The target is a ubiquitin-like domain-containing protein from Pichiaceae: MVEITIRSLTGRSIPVEIDLQQRVSDLKEVVEVKEGIPPAQQRFLFTGRQLDDDKTLAECGVANGSDLHLVLSLRGGML

The starting nanobody, numbered sequentially along its chain, was: QVQLQESGGGLVQPGGSLRLSCAASGTSSSINFMGWYRQAPGKERELVASISSRDRINYAESVEGRFTISRDNVKNTLYLQMNSLKPEDTAMYYCRDLFTKSWGQGTQVTVSS

All structures and binding effects described here are model predictions, and none was measured in an experiment.

The first mutant swapped the nanobody's Phe33 to Gly in CDR1, where the ring had rested against Asp26 on the target's helix. It was predicted to bind far more weakly, so the starting design remained the template for further swaps. The complex could not be modelled reliably, probably because glycine left a hollow where the ring had been and loosened the backbone.

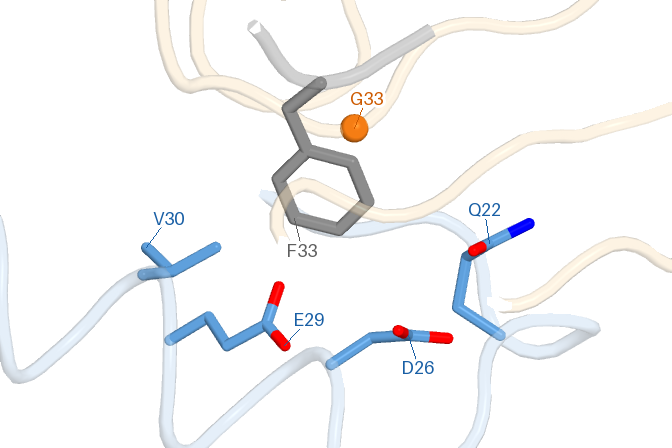
Phe33 to Gly, with the old side chain in gray, the new residue in orange and the target's Gln22, Asp26, Glu29 and Val30 in blue. Each close-up shows one of several predicted models, with close polar atoms joined by dashes; the discussion ignores those that don't recur across predictions.

In CDR2, Arg56 to Gln replaced a side chain that lay against the target's Ser25 and hydrogen-bonded to it. This mutant ranked lower and was dropped. Its placement on the target was uncertain, which left the cause of the loss unclear.

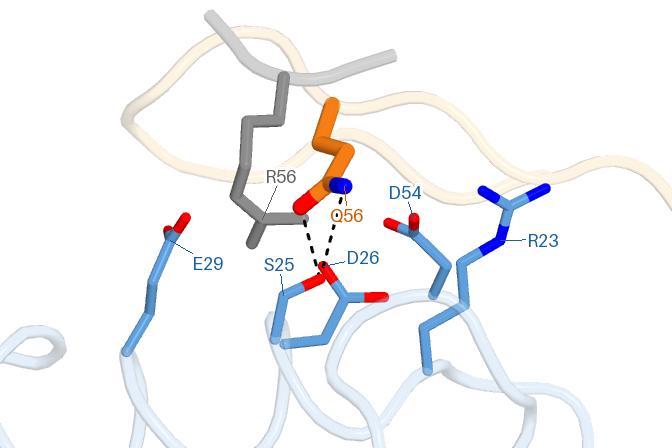
Arg56 to Gln, near the target's Arg23, Ser25, Asp26, Glu29 and Asp54.

Leu98 to Lys changed a CDR3 residue that only grazed the target's Gln22. The swap was predicted to destabilize the complex and was not kept. No dependable binding arrangement emerged, but a long, charged side chain may have been hard to accommodate where a hydrophobic one had been.

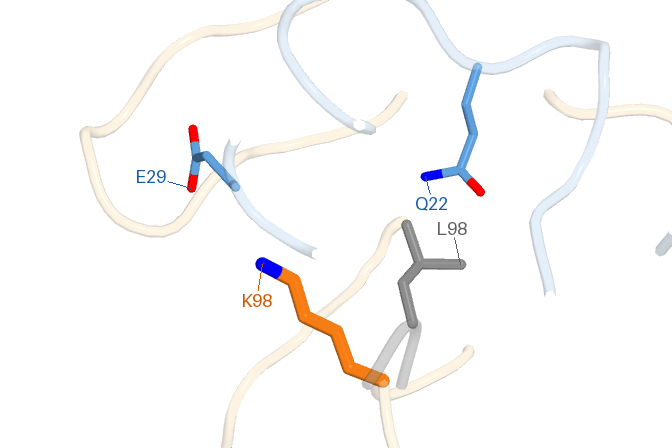
Leu98 to Lys, laid onto the template's pose beside the target's Gln22 and Glu29.

Phe33 to Tyr added a hydroxyl to the ring that leaned on the target's Asp26. The modelled interaction got weaker, and phenylalanine stayed. With no trustworthy structure, one could only suppose that the hydroxyl lacked room or a partner to repay the cost of shedding its water.

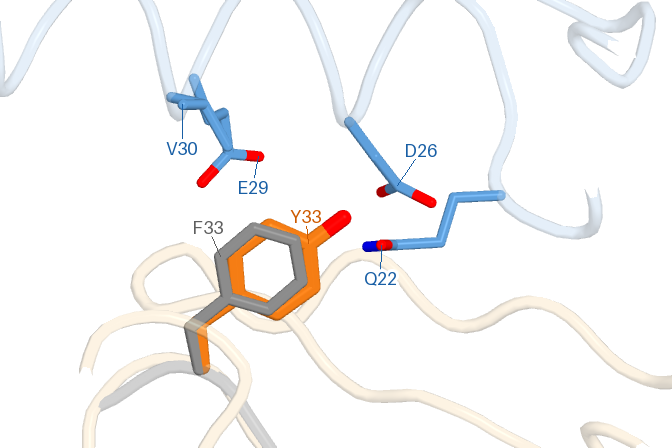
Phe33 to Tyr, superposed on the template's pose with the target's Gln22, Asp26, Glu29 and Val30.

The next mutant combined Ser52 to Asn and Ser53 to Leu in CDR2 with Lys101 to Glu in CDR3. Both serines had hydrogen-bonded to the target's Glu29, Ser53 through its backbone as well as its hydroxyl, while Lys101 had touched the target's Met1 and Glu17. The combination was predicted to bind better and became the template. Asn52 lay against Glu29 and hydrogen-bonded to both it and Asp26, and Leu53 kept the backbone bond. Glu101 formed a salt bridge with the target's Lys34, although it also sat near the like charge of Glu17. Elsewhere, the nanobody's Phe33, Tyr37 and Leu47 gained contact with the target's Val30, Met1 and Asp19, respectively, while its Arg56 and Asn58 lost their close fit against Ser25 and Arg23. This mutant alone could not show which swap was responsible.

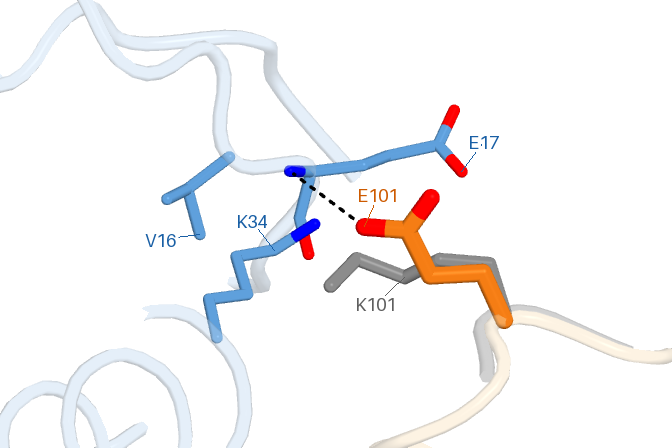
Lys101 to Glu, with the old binder laid onto the new pose near the target's Val16, Glu17 and Lys34.

Leu98 to Val shortened a CDR3 side chain that now brushed the target's Gln22 and Val30. The mutant ranked higher and was carried forward. Val98 kept only a light touch on Val30, and the nanobody lost Tyr37's hydrogen bond to the target's Asp19, Leu47's contact with Gln22 and Trp103's with Met1. The contacts therefore did not explain the gain. Taken with the lysine result, it suggested that a compact, nonpolar residue suited this position.

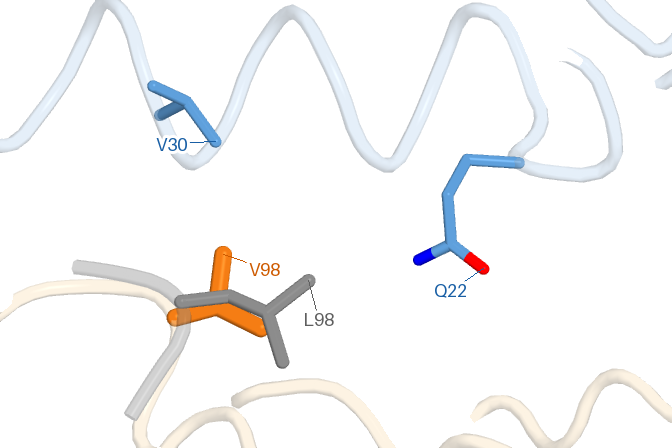
Leu98 to Val, beside the target's Gln22 and Val30.

Leu53 to Ile moved the side-chain branch closer to the backbone, at a residue whose main chain hydrogen-bonded to the target's Glu29. The mutant was predicted to bind worse and was set aside. Ile53 preserved that bond and even added contact with Glu29, so the interface offered no obvious reason.

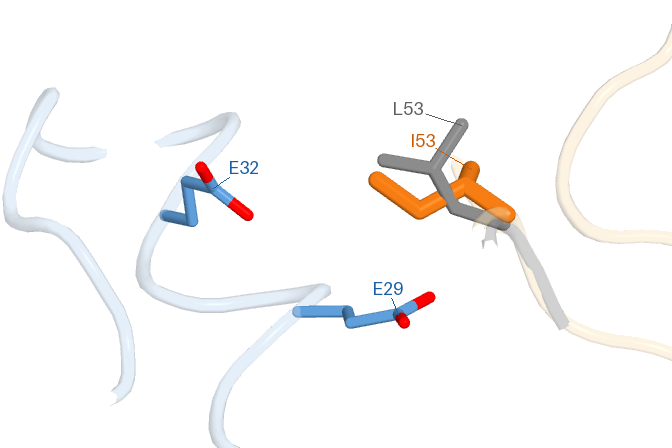
Leu53 to Ile, next to the target's Glu29 and Glu32.

Asn52 to Ser restored the starting residue in place of the amide that bonded to the target's Asp26 and Glu29. This was predicted to destabilize the complex, and the template kept asparagine. Ser52 bonded only to Glu29. New contacts, from the nanobody's Phe33 and Asn58 to the target's Gln22 and from its Arg54 to Glu29, did not make up the difference. Asparagine thus had value of its own, probably because it could reach both carboxylates.

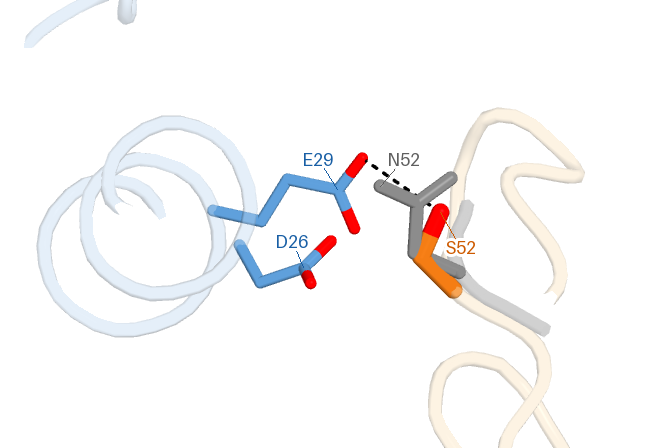
Asn52 to Ser, with the target's Asp26 and Glu29.

Phe33 to Gln, Asn52 to Tyr and Arg96 to Asn were made together. Phe33 had rested on the target's Asp26, Asn52 had bridged Asp26 and Glu29, and Arg96 in CDR3 had lain against Met1 while forming a salt bridge with Glu17. The modelled interaction got much weaker, and the mutant was discarded without yielding a credible pose. It had given up a ring, a bridging amide and a positive charge at once, so the damage could not be assigned to any one swap.

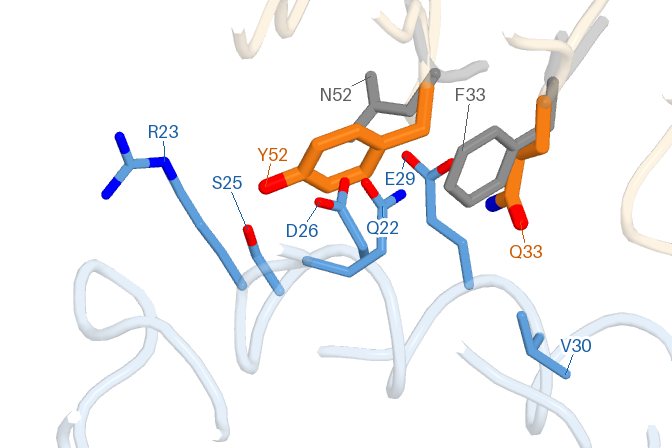
Asn52 to Tyr and Phe33 to Gln, overlaid on the template's pose near the target's Gln22, Arg23, Ser25, Asp26, Glu29 and Val30.

Arg56 to Phe put an aromatic ring into CDR2. In this template the arginine formed a salt bridge with the target's Asp54 and lay along the target's Arg23, despite their shared charge. The mutant ranked far lower and went no further. Its docking was unresolved, but a rigid, hydrophobic ring was plausibly a poor match for such a polar patch.

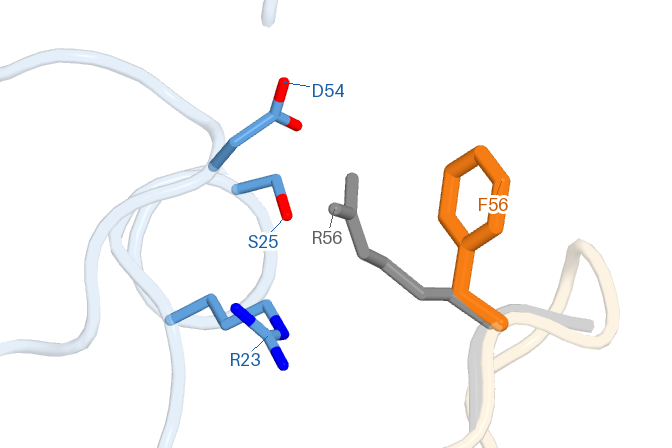
Arg56 to Phe, placed on the template's pose by the target's Arg23, Ser25 and Asp54.

Another mutant carried Phe33 to His, Asn52 to Lys and Arg56 to Trp. The old residues had contacted the target's Asp26, its Asp26 and Glu29, and its Arg23 and Asp54, respectively. It was predicted to bind far more weakly, and the template was unchanged. There was no reliable structure to inspect and no way to separate the effects, although a ring at position 56 had already fared badly on its own.

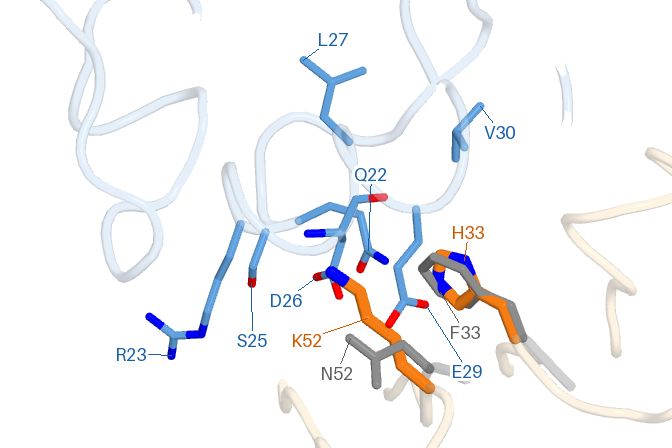
Phe33 to His and Asn52 to Lys, laid onto the template's pose among the target's Gln22, Arg23, Ser25, Asp26, Leu27, Glu29 and Val30.

Arg56 to Ser cut back the side chain that ran past the target's Arg23 and paired with Asp54. The ranking was essentially unchanged, and arginine was retained. Ser56 made only glancing contact with Arg23, and the salt bridge was gone. Perhaps relief from the neighboring positive charge offset that loss. Arginine was evidently dispensable in this template, though glutamine's poorer showing in the starting design warned that not every polar residue would do.

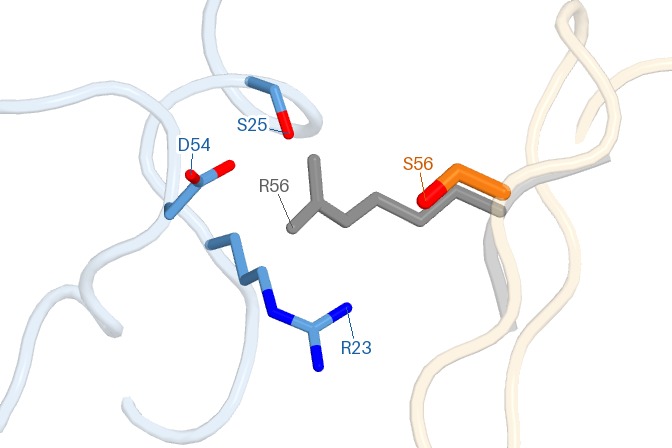
Arg56 to Ser, near the target's Arg23, Ser25 and Asp54.

Leu53 to His brought a polar ring to the position whose backbone bonded to the target's Glu29. The swap was predicted to destabilize the complex greatly and was rejected. The model did not settle on a binding mode. The ring may have disturbed the way CDR2 met the helix, which would make this side chain matter more than its backbone contact implied.

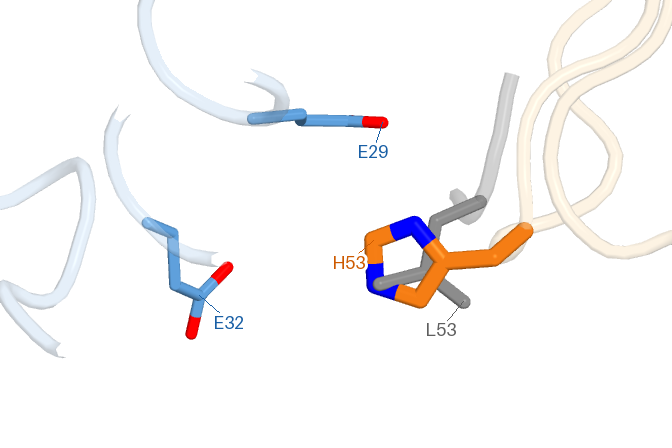
Leu53 to His, beside the target's Glu29 and Glu32.

Phe33 to Asn exchanged the ring on the target's Asp26 for a small amide. This mutant was predicted to bind much worse, could not be placed with confidence and was not kept. An amide could in principle have hydrogen-bonded to the aspartate, but the results with glycine, tyrosine and asparagine together suggested a need for a broad, wholly nonpolar surface here.

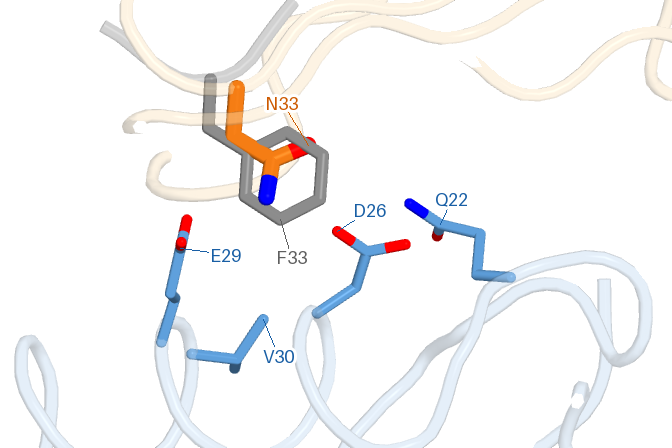
Phe33 to Asn, with the target's Gln22, Asp26, Glu29 and Val30.

Arg54 to Gln neutralized a CDR2 residue that formed salt bridges with the target's Glu29 and Glu32, bonded to Glu29 through its backbone and touched Pro39. The modelled interaction became far weaker, so the arginine stayed. No convincing complex was obtained. The likeliest cause was the loss of a long, positive side chain facing the acidic side of the helix.

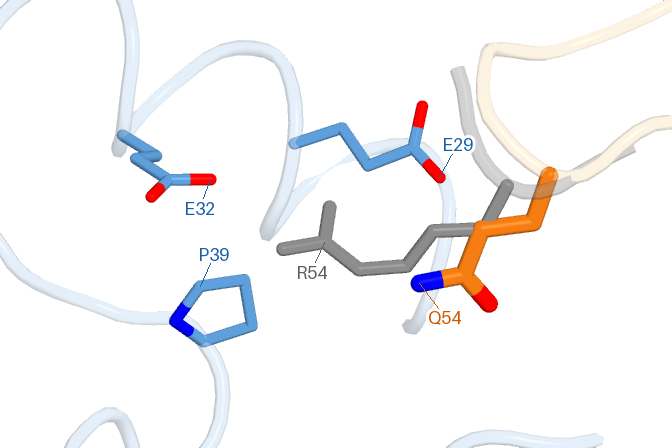
Arg54 to Gln, near the target's Glu29, Glu32 and Pro39.

Leu53 to Ser returned the starting residue to the position that held the target's Glu29 by its backbone. The mutant ranked lower, and leucine was kept. Ser53 maintained the backbone bond and added one from its hydroxyl, but the neighboring Arg54 lost its backbone bond to Glu29, its salt bridge with Glu32 and its contact with Pro39. Leucine may have helped by holding the loop in a shape that suited Arg54, which an extra hydrogen bond could not replace.

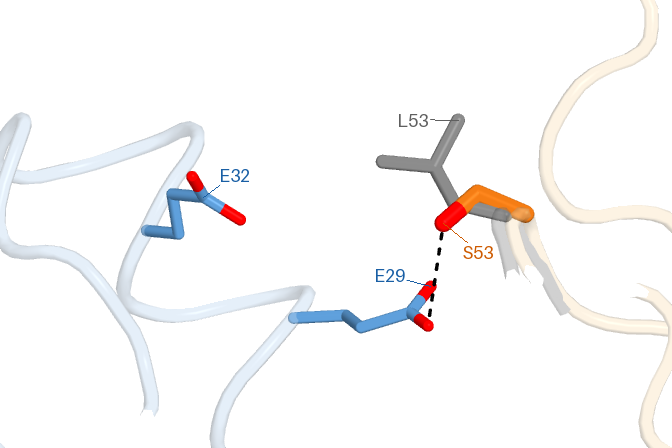
Leu53 to Ser, with the target's Glu29 and Glu32.

In CDR3, Phe99 to Ile replaced a ring that lay against the target's Glu29 and Val33. The swap was predicted to stabilize the complex, and this mutant became the template. Ile99 nestled against Val30 and Val33, trading a charged neighbor for a hydrophobic one, which probably made for a better fit on the helix. The nanobody's Leu53 gained contact with Glu29, and its Arg96 and Glu101 both hydrogen-bonded to the backbone of the target's Glu17. Arg54 gave up its backbone bond to Glu29 and its contact with Pro39, suggesting that these mattered less than its salt bridges.

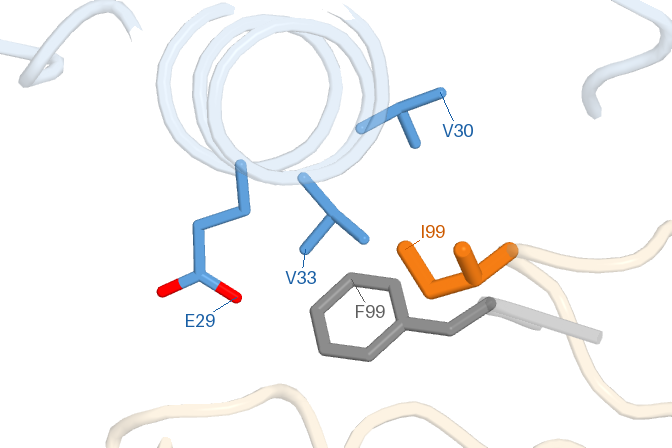
Phe99 to Ile, beside the target's Glu29, Val30 and Val33.

Leu53 to Ile was then made on this template, where the leucine both touched the target's Glu29 and bonded to it through the backbone. Predicted binding was about the same, and leucine remained. Ile53 kept both interactions. The nanobody's Arg54 drew closer to Glu29 and its Tyr37 touched the target's Asp19, while hydrogen bonds from Leu47 to Asp19 and from Arg56 to Ser25 were lost. Since the same swap had ranked lower earlier, its effect appeared to depend on the rest of the interface.

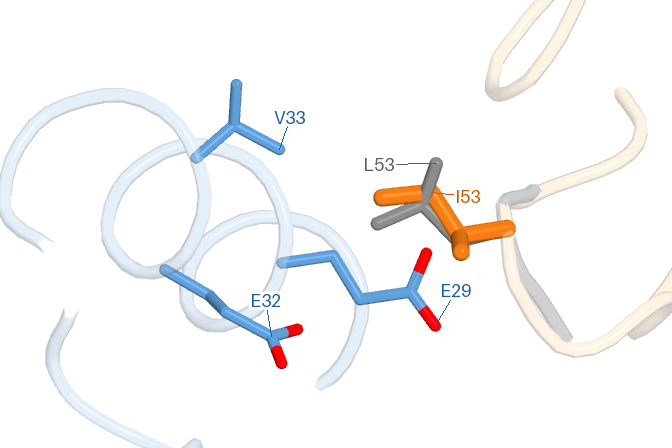
Leu53 to Ile, near the target's Glu29, Glu32 and Val33.

The best design carried Ser52 to Asn, Ser53 to Leu, Leu98 to Val, Phe99 to Ile and Lys101 to Glu. It ranked far higher than the starting nanobody, and its interface was modelled with confidence. Its sequence was: QVQLQESGGGLVQPGGSLRLSCAASGTSSSINFMGWYRQAPGKERELVASINLRDRINYAESVEGRFTISRDNVKNTLYLQMNSLKPEDTAMYYCRDVITESWGQGTQVTVSS

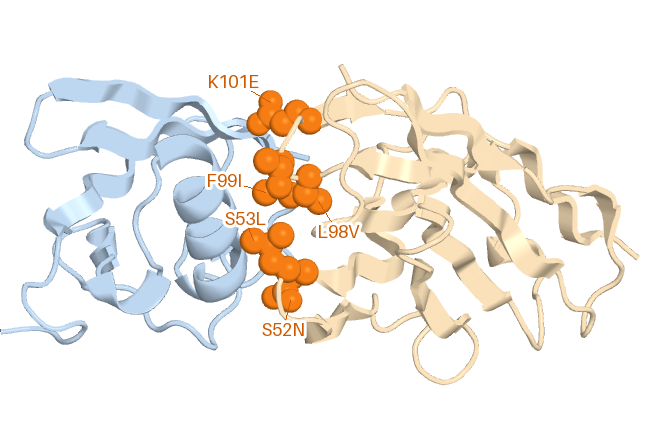
The whole final complex, with the target in pale blue, the nanobody in pale orange and the side chains that differ from the start as orange spheres.

Overall, the predictions favored a binder that served both the acidic and the hydrophobic parts of the target's helix. On the acidic side, they favored Asn52 bonding to the target's Asp26 and Glu29, and Arg54 pairing with Glu29 and Glu32. Between these two binder residues, position 53 did best with a branched aliphatic side chain, most consistently leucine. For nonpolar contact, they favored Phe33 spread over the target's Asp26, Glu29 and Val30, Ile99 against Val30 and Val33, and a compact Val98 next to it. The binder's Arg96 and Glu101 at the target's Glu17, its Asn58 at Arg23 and Asp26, and its framework contacts with Met1 and Asp19 extended the interface, but none was tested alone. The swaps to avoid, by these predictions, were smaller or more polar residues at binder position 33, serine at 52, histidine or serine at 53, loss of the charge at 54 and lysine at 98. Position 56 tolerated serine, but fared worse with glutamine and much worse with an aromatic ring.